# Recognition of a bacterial transcriptional regulator by a nanobody

The target was a transcriptional regulator from Alphaproteobacteria, or possibly one domain of it, and the binder was a 126-residue nanobody.

Target sequence: MLSGIQIKMARSALDWSLKDLADACGLSEKTIRRLESERMIQSTTVKTLTLVKSTLEAAGIEFLGTPDDRPGIRIGRPSSKCE

Starting nanobody: QVQLQESGGGLVMTGGSLRLSCAVSGRLSAGGAVAWFRQAPGKEREFVSGMKLINEETYSADSVKDRFTISRDKTKNTVYLQMNSLKPEDTAVYYCAAARKFFAPTGPTPSAYDYWGQGTQVTVSS

The predicted pose of the binder on its target:
Amino acid sequence: MLSGIQIKMARSALDWSLKDLADACGLSEKTIRRLESERMIQSTTVKTLTLVKSTLEAAGIEFLGTPDDRPGIRIGRPSSKCE
Amino acid sequence: QVQLQESGGGLVMTGGSLRLSCAVSGRLSAGGAVAWFRQAPGKEREFVSGMKLINEETYSADSVKDRFTISRDKTKNTVYLQMNSLKPEDTAVYYCAAARKFFAPTGPTPSAYDYWGQGTQVTVSS
Repeated sequence: MLSGIQIKMARSALDWSLKDLADACGLSEKTIRRLESERMIQSTTVKTLTLVKSTLEAAGIEFLGTPDDRPGIRIGRPSSKCE
Repeated sequence: QVQLQESGGGLVMTGGSLRLSCAVSGRLSAGGAVAWFRQAPGKEREFVSGMKLINEETYSADSVKDRFTISRDKTKNTVYLQMNSLKPEDTAVYYCAAARKFFAPTGPTPSAYDYWGQGTQVTVSS
């Protein structure tokens, strides 16, 4: 699914602090810090992970790979008008 | 920290065009946004057009979507609003605003923006 390092990569690309991401998600800084420390975020908080992931995607981040296969990010493309 | 200064306002005839500039002093966060708002006399400040800084994705109010274009010159640290096909109802004070972090649901909301310019008057005559 995602690794903590992918969340940290995304937050850093946006130049967001832990507090900024926590506020954007409606979560505590402690929760974000815990997620960022985990190699594979899967078992404890699917709902919380989905919220963090969608928040970062809405801010312009695309997640690439998996925790076990070239985990990464890239800058997302602008939305197309023709949809 | 971050200061915004609008310019380019003035008087223009209906159907005319005008380009507003917003000079940015200081550094804006990559995860932030710049937007234009406007306020007509006796009305609340309303969203016009904005841009996410990370990828330059734009978002605009439906009323101006096909007539106004927001753009950016990174080398001059300046954001522009190109206004075409102007109408008398576009008459307002136009404000440049910047947000440290962009959160899509609140993007059109004035309270989501941390820094504001002093405004520039646009008057569209018949």

The target site combined helical residues such as L14, D20 and A58 with the loop around W16 and the stretch from I75 to P78. It offered nonpolar surface, acidic side chains and exposed backbone to the nanobody's recognition loops, CDR1 to CDR3. Numbering is sequential along each chain and follows no antibody scheme.

Every structure and binding outcome came from prediction rather than measurement. Each variant was compared with its parent, the best design up to that point.

## N55A + E57D

In CDR2, N55 hydrogen-bonded to the backbone of target G76, and E57 lay against target P78. Shortening both had a negative predicted effect. No reliable pose emerged, but losing the amide and reducing the acid's reach may have loosened this loop's hold.

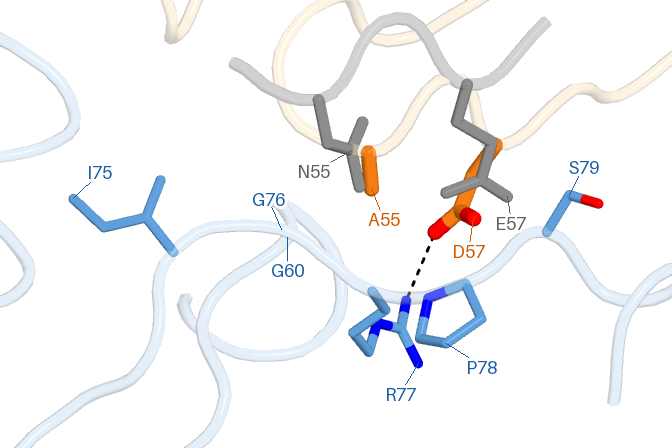
N55A + E57D near target G76 and P78, with old side chains gray, new ones orange and target residues blue. In every panel, a dashed line is a polar contact in that particular model; the text counts only contacts that most of the models share.

## G31D + E57R

G31 in CDR1 shared a backbone hydrogen bond with target L14, while E57 touched target P78. The variant was predicted to bind worse and could not be placed with confidence. Aspartate may have crowded the close backbone approach, although the charge reversal at 57 could also have been responsible.

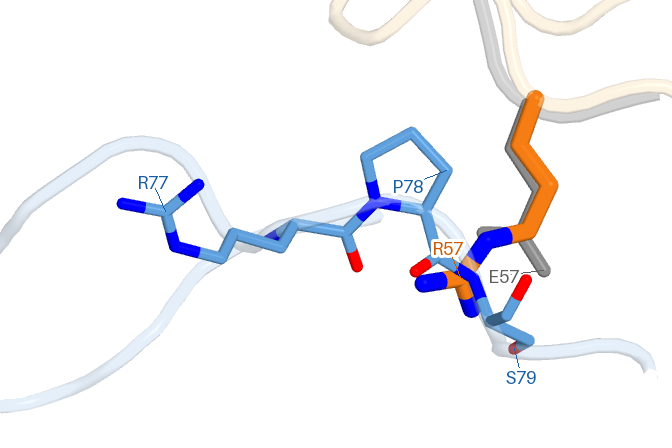
E57R laid onto the parent's pose, beside target R77, P78 and S79.

## S29T + F103L

S29 hydrogen-bonded to the backbone of target L14, and F103 in CDR3 grazed target A24. The predicted effect was strongly positive, and the variant became the parent. T29 now rested on target D15 and L103 on target A24, while binder A30 gained contact with target L14 and a backbone hydrogen bond to D15. The smaller leucine may have let the loops settle closer, though neither substitution was tested alone.

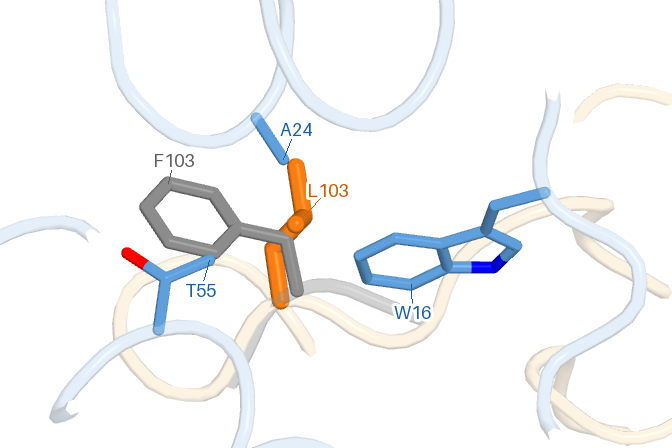
F103L among target W16, A24 and T55.

## K101R + L103F

K101 lay against target W16 and formed a salt bridge with target D20, and L103 touched target A24. This variant was predicted to bind worse. Both new residues kept the same partners, so the contacts did not explain the decline.

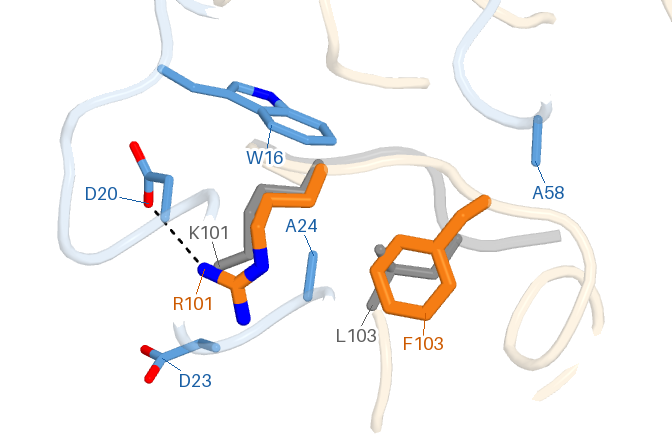
K101R + L103F with target W16, D20 and A24.

## I54P + K101R

I54 made nonpolar contact with target L14 and I75, while K101 engaged target W16 and D20. The predicted effect was strongly negative, leaving no dependable pose. Since arginine had preserved the contacts at 101 before, proline was the likelier cause, as it reduces nonpolar reach and constrains the backbone.

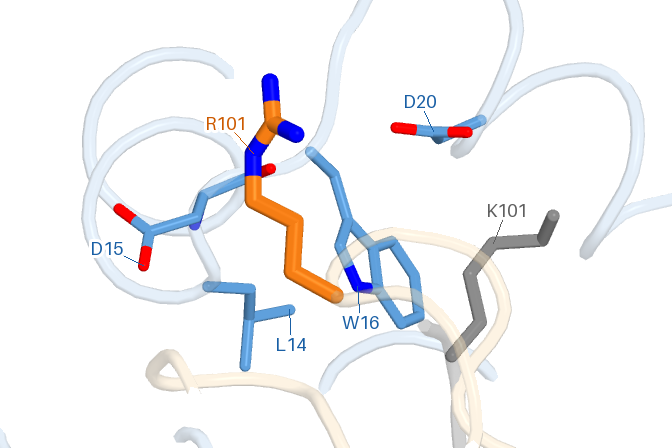
K101R superimposed on the parent's pose, near target W16 and D20.

## L28G + N55R

L28 had no persistent target contact, and N55 bonded to the backbone of target G76. Predicted binding was far worse, and the pose was uncertain. Glycine may have made CDR1 too flexible, or arginine may have been too long to replace the amide.

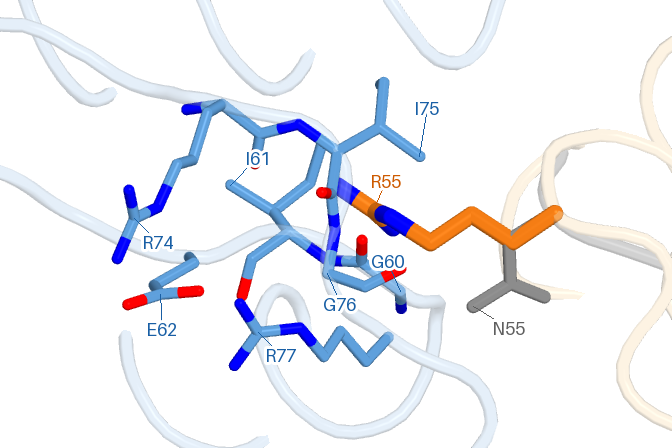
N55R laid onto the parent's pose, near target E62, R74 and G76.

## F102H + A104V

F102 lightly touched target W16, A58 and A59, and A104 just reached target A58. The pair had a large negative predicted effect, with no trustworthy pose. The more polar histidine may have suited this nonpolar patch poorly, and branched valine could have strained the loop.

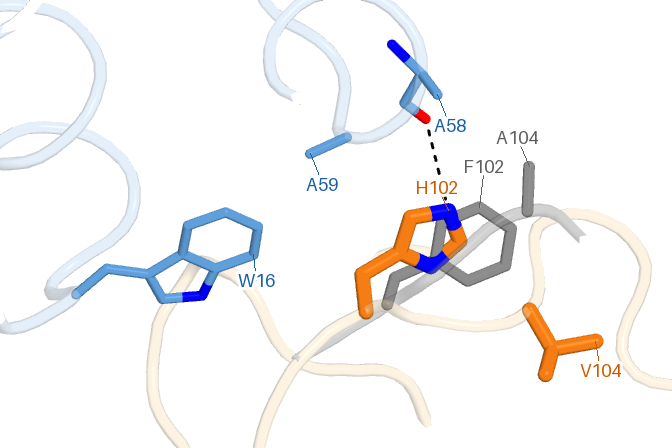
F102H + A104V beside target W16, A58 and A59.

## A30I + N55T

A30 touched target L14 and bonded through its backbone to target D15, while N55 bonded to target G76. The variant was predicted to bind far worse. Its placement was unresolved, but isoleucine may have overfilled a tight space, and threonine may have missed the backbone bond.

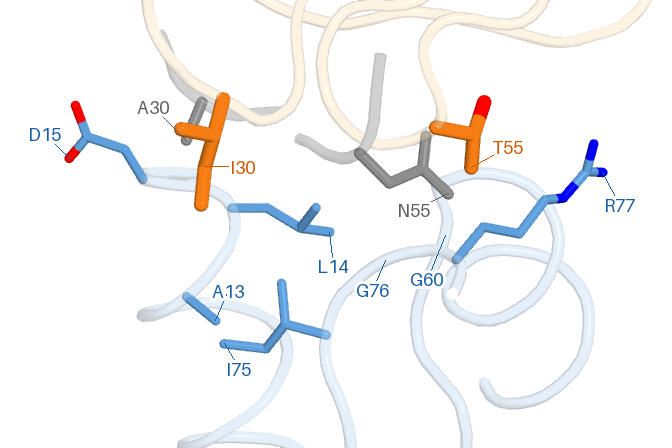
A30I + N55T with target L14, D15 and G76.

## I54V + E57N

I54 rested on target L14 and I75. In this parent, E57 touched target P78 and hydrogen-bonded to the backbone and side chain of target S79. The predicted effect was strongly negative, and no convincing pose was found. Both new side chains were shorter and may have fallen short of their partners.

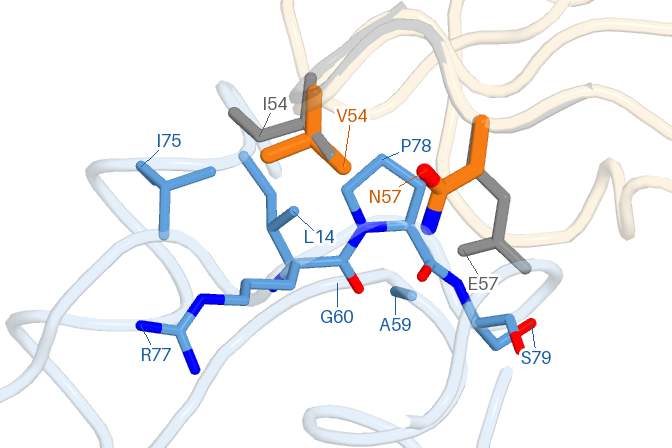
I54V + E57N overlaid on the parent's pose, with target L14, I75, P78 and S79.

## A104L + G107Y

A104 brushed target A58, and G107 made no lasting target contact. The variant was predicted to bind better and was carried forward. L104 sat against target A58, binder K52 reached target A59, and the backbone of binder R100 bonded to target W16, although binder I54 lost target L14. Leucine plausibly filled space that alanine had left open. Y107 found no steady partner, but an indirect contribution remained possible.

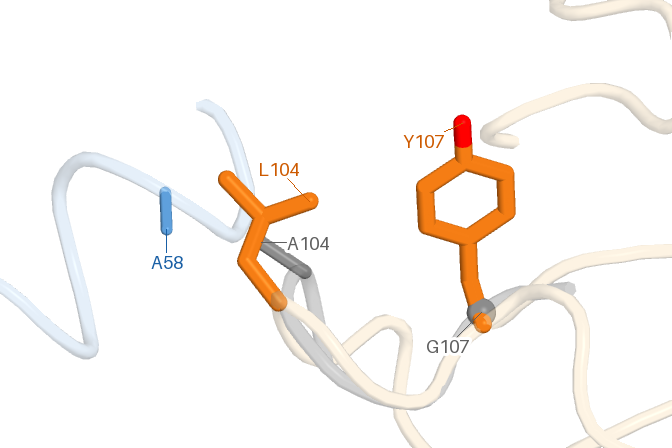
A104L + G107Y with target A58.

## K52M + P108R

K52 hydrogen-bonded to the backbone of target A58 and touched A59, whereas P108 had no stable target contact. The predicted effect was positive, making this the new parent. M52 lay against target P78, and R108 made no consistent contact.

Elsewhere, binder E57 formed a salt bridge with target R77, I54 regained target L14, and the G31 backbone bonded to target W16. Binder A30 lost its contacts, and N55 lost its hydrogen bond. Methionine's uncharged, flexible chain suits a proline ring and may have encouraged this rearrangement, as might removing the proline from CDR3.

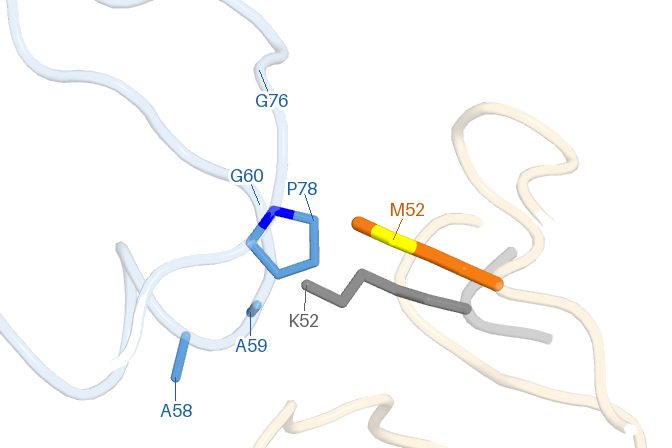
K52M among target A58, A59 and P78.

## L103F + L104A

L103 now lay across target T55, A58 and A59. L104 shared a backbone hydrogen bond with target A58 and touched target P78 and S79. With both starting residues restored, predicted binding was far worse. F103 only grazed target A24, A104 scarcely reached target A58, and binder F102 lost target P78. The leucines together appeared to seat CDR3 between the helix and the target's P78 loop.

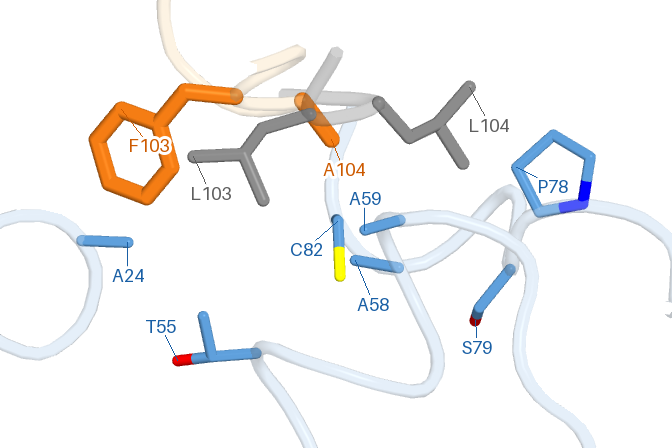
L103F + L104A with target A24, T55, A58 and P78.

## R100P + F102Y

R100 formed a salt bridge with target D20 and a backbone hydrogen bond to target W16, while F102 rested on target P78. A large negative effect was predicted, without a reliable pose. Proline has neither a charge nor a backbone NH, which may have undone the anchoring at 100. Tyrosine's hydroxyl could also have been hard to accommodate.

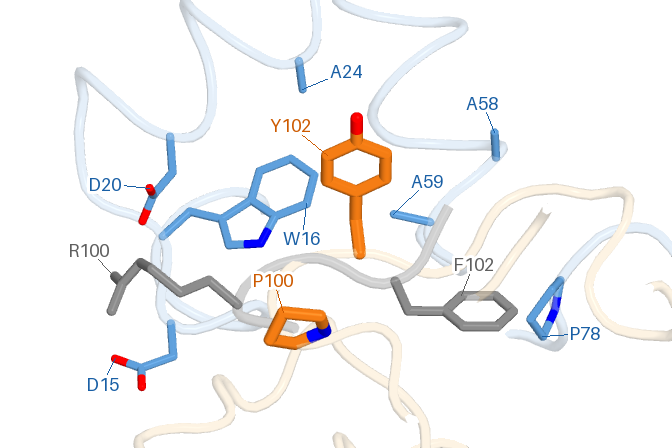
R100P + F102Y near target W16, D20 and P78.

## F102H + P105F

F102 contacted target P78, and P105 skimmed target A58. The variant was predicted to bind far worse and had no well-defined placement. Histidine may again have been too polar, or the loop may have depended on proline's rigidity.

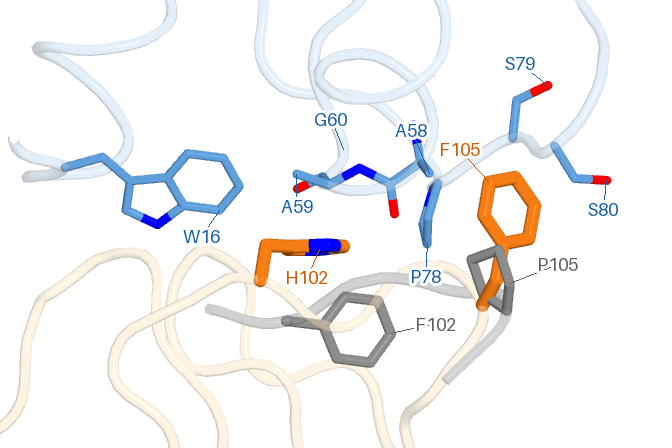
F102H + P105F laid onto the parent's pose, near target A58 and P78.

## L103I + L104Y

L103 covered target T55, A58 and A59, while L104 bonded to target A58 and touched P78 and S79. The predicted effect was roughly neutral, and the parent was retained. I103 met target W16 instead, and Y104 kept the backbone bond while lying against target P78 and S80. Other large, mostly nonpolar residues thus seemed acceptable here.

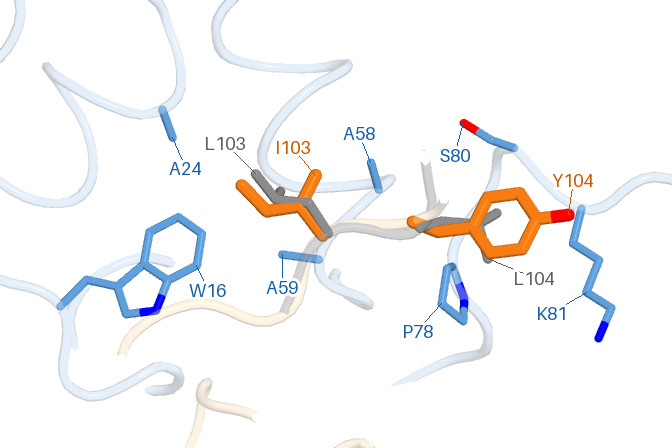
L103I + L104Y with target W16, A58, P78 and S80.

## L104I + P105A

L104 linked target A58 with P78 and S79, and P105 lightly touched target A58. Binding was predicted to be worse. The pose shifted, and I104 touched target A58 without the backbone bond, while A105 had no steady partner. Binder M52 and F102 left target P78, and E57 lost its salt bridge, despite some new contacts elsewhere. Branching close to the backbone at 104, or the loss of proline, may have reshaped CDR3.

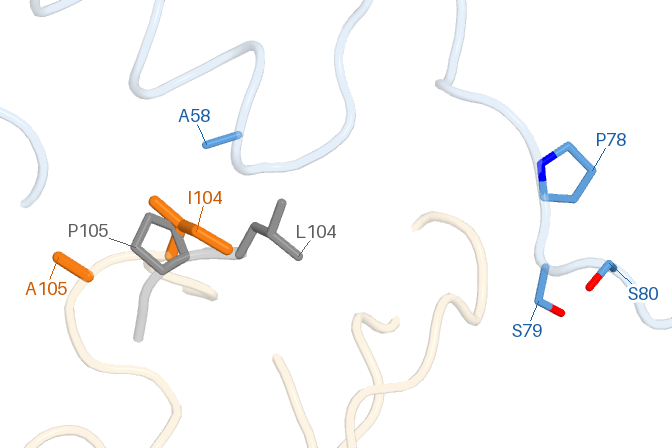
L104I + P105A beside target A58, P78 and S79.

## N55L + F102N

N55 only brushed target G76 in this parent, and F102 lay on target P78. The predicted effect was strongly negative. L55 gained contact with target G60, I75 and G76, but N102 merely grazed target W16, A58 and A59. Binder M52 lost target P78, and L103 lost target A58 and A59. Removing the aromatic ring probably disrupted a nonpolar cluster, though L55 may have contributed.

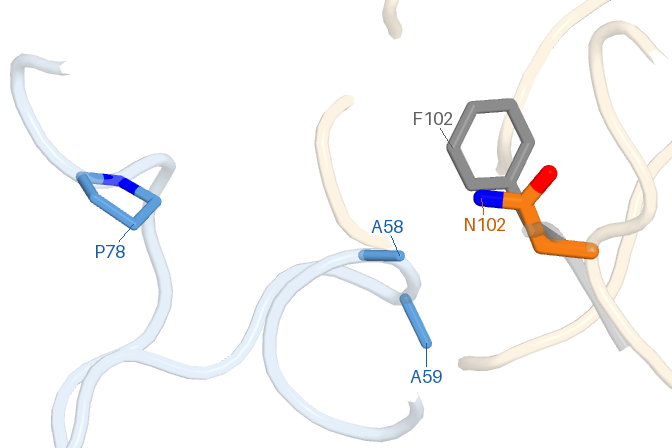
F102N with target A58, A59 and P78.

## The resulting design and the target's preferences

The best design carried S29T + K52M + F103L + A104L + G107Y + P108R. It had a confidently modelled interface and was predicted to bind far better than the starting nanobody.

Final sequence: QVQLQESGGGLVMTGGSLRLSCAVSGRLTAGGAVAWFRQAPGKEREFVSGMMLINEETYSADSVKDRFTISRDKTKNTVYLQMNSLKPEDTAVYYCAAARKFLLPTYRTPSAYDYWGQGTQVTVSS

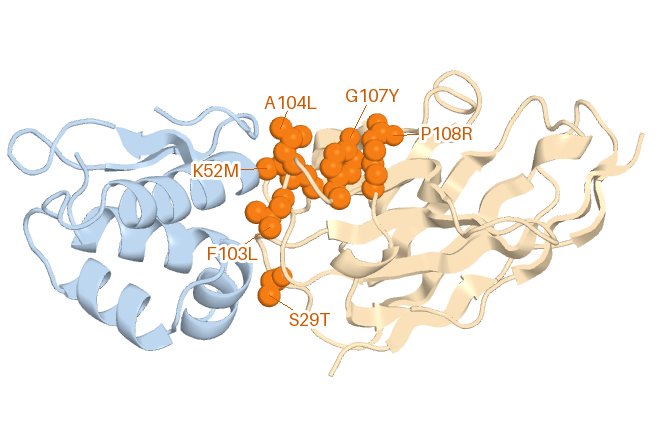
The final complex, with the target pale blue, the binder pale orange and side chains that differ from the start as orange spheres.

The predictions favored a nonpolar core, with binder M52, F102 and L104 around target P78, L103 across target T55, A58 and A59, and I54 on target L14 and I75. Position 104 appeared to need a large side chain compatible with the backbone bond to target A58, and tyrosine served about as well as leucine when paired with I103.

Around that core, the favored design matched the target's charges: binder R27 paired with target D15, R100 with target D20, and E57 with target R77. Binder T29 rested on target D15, K101 lay along target W16, D20 and A24, and the small G31 brought its backbone to target L14 and W16.

The predictions disfavored variants with more polar residues at binder position 102, phenylalanine at 103, proline at 54 or 100, added bulk at 30 or 31, shorter side chains at 54 or 57, or replacement of N55 or P105. Because substitutions always came in pairs, each of these single-position preferences remained an inference.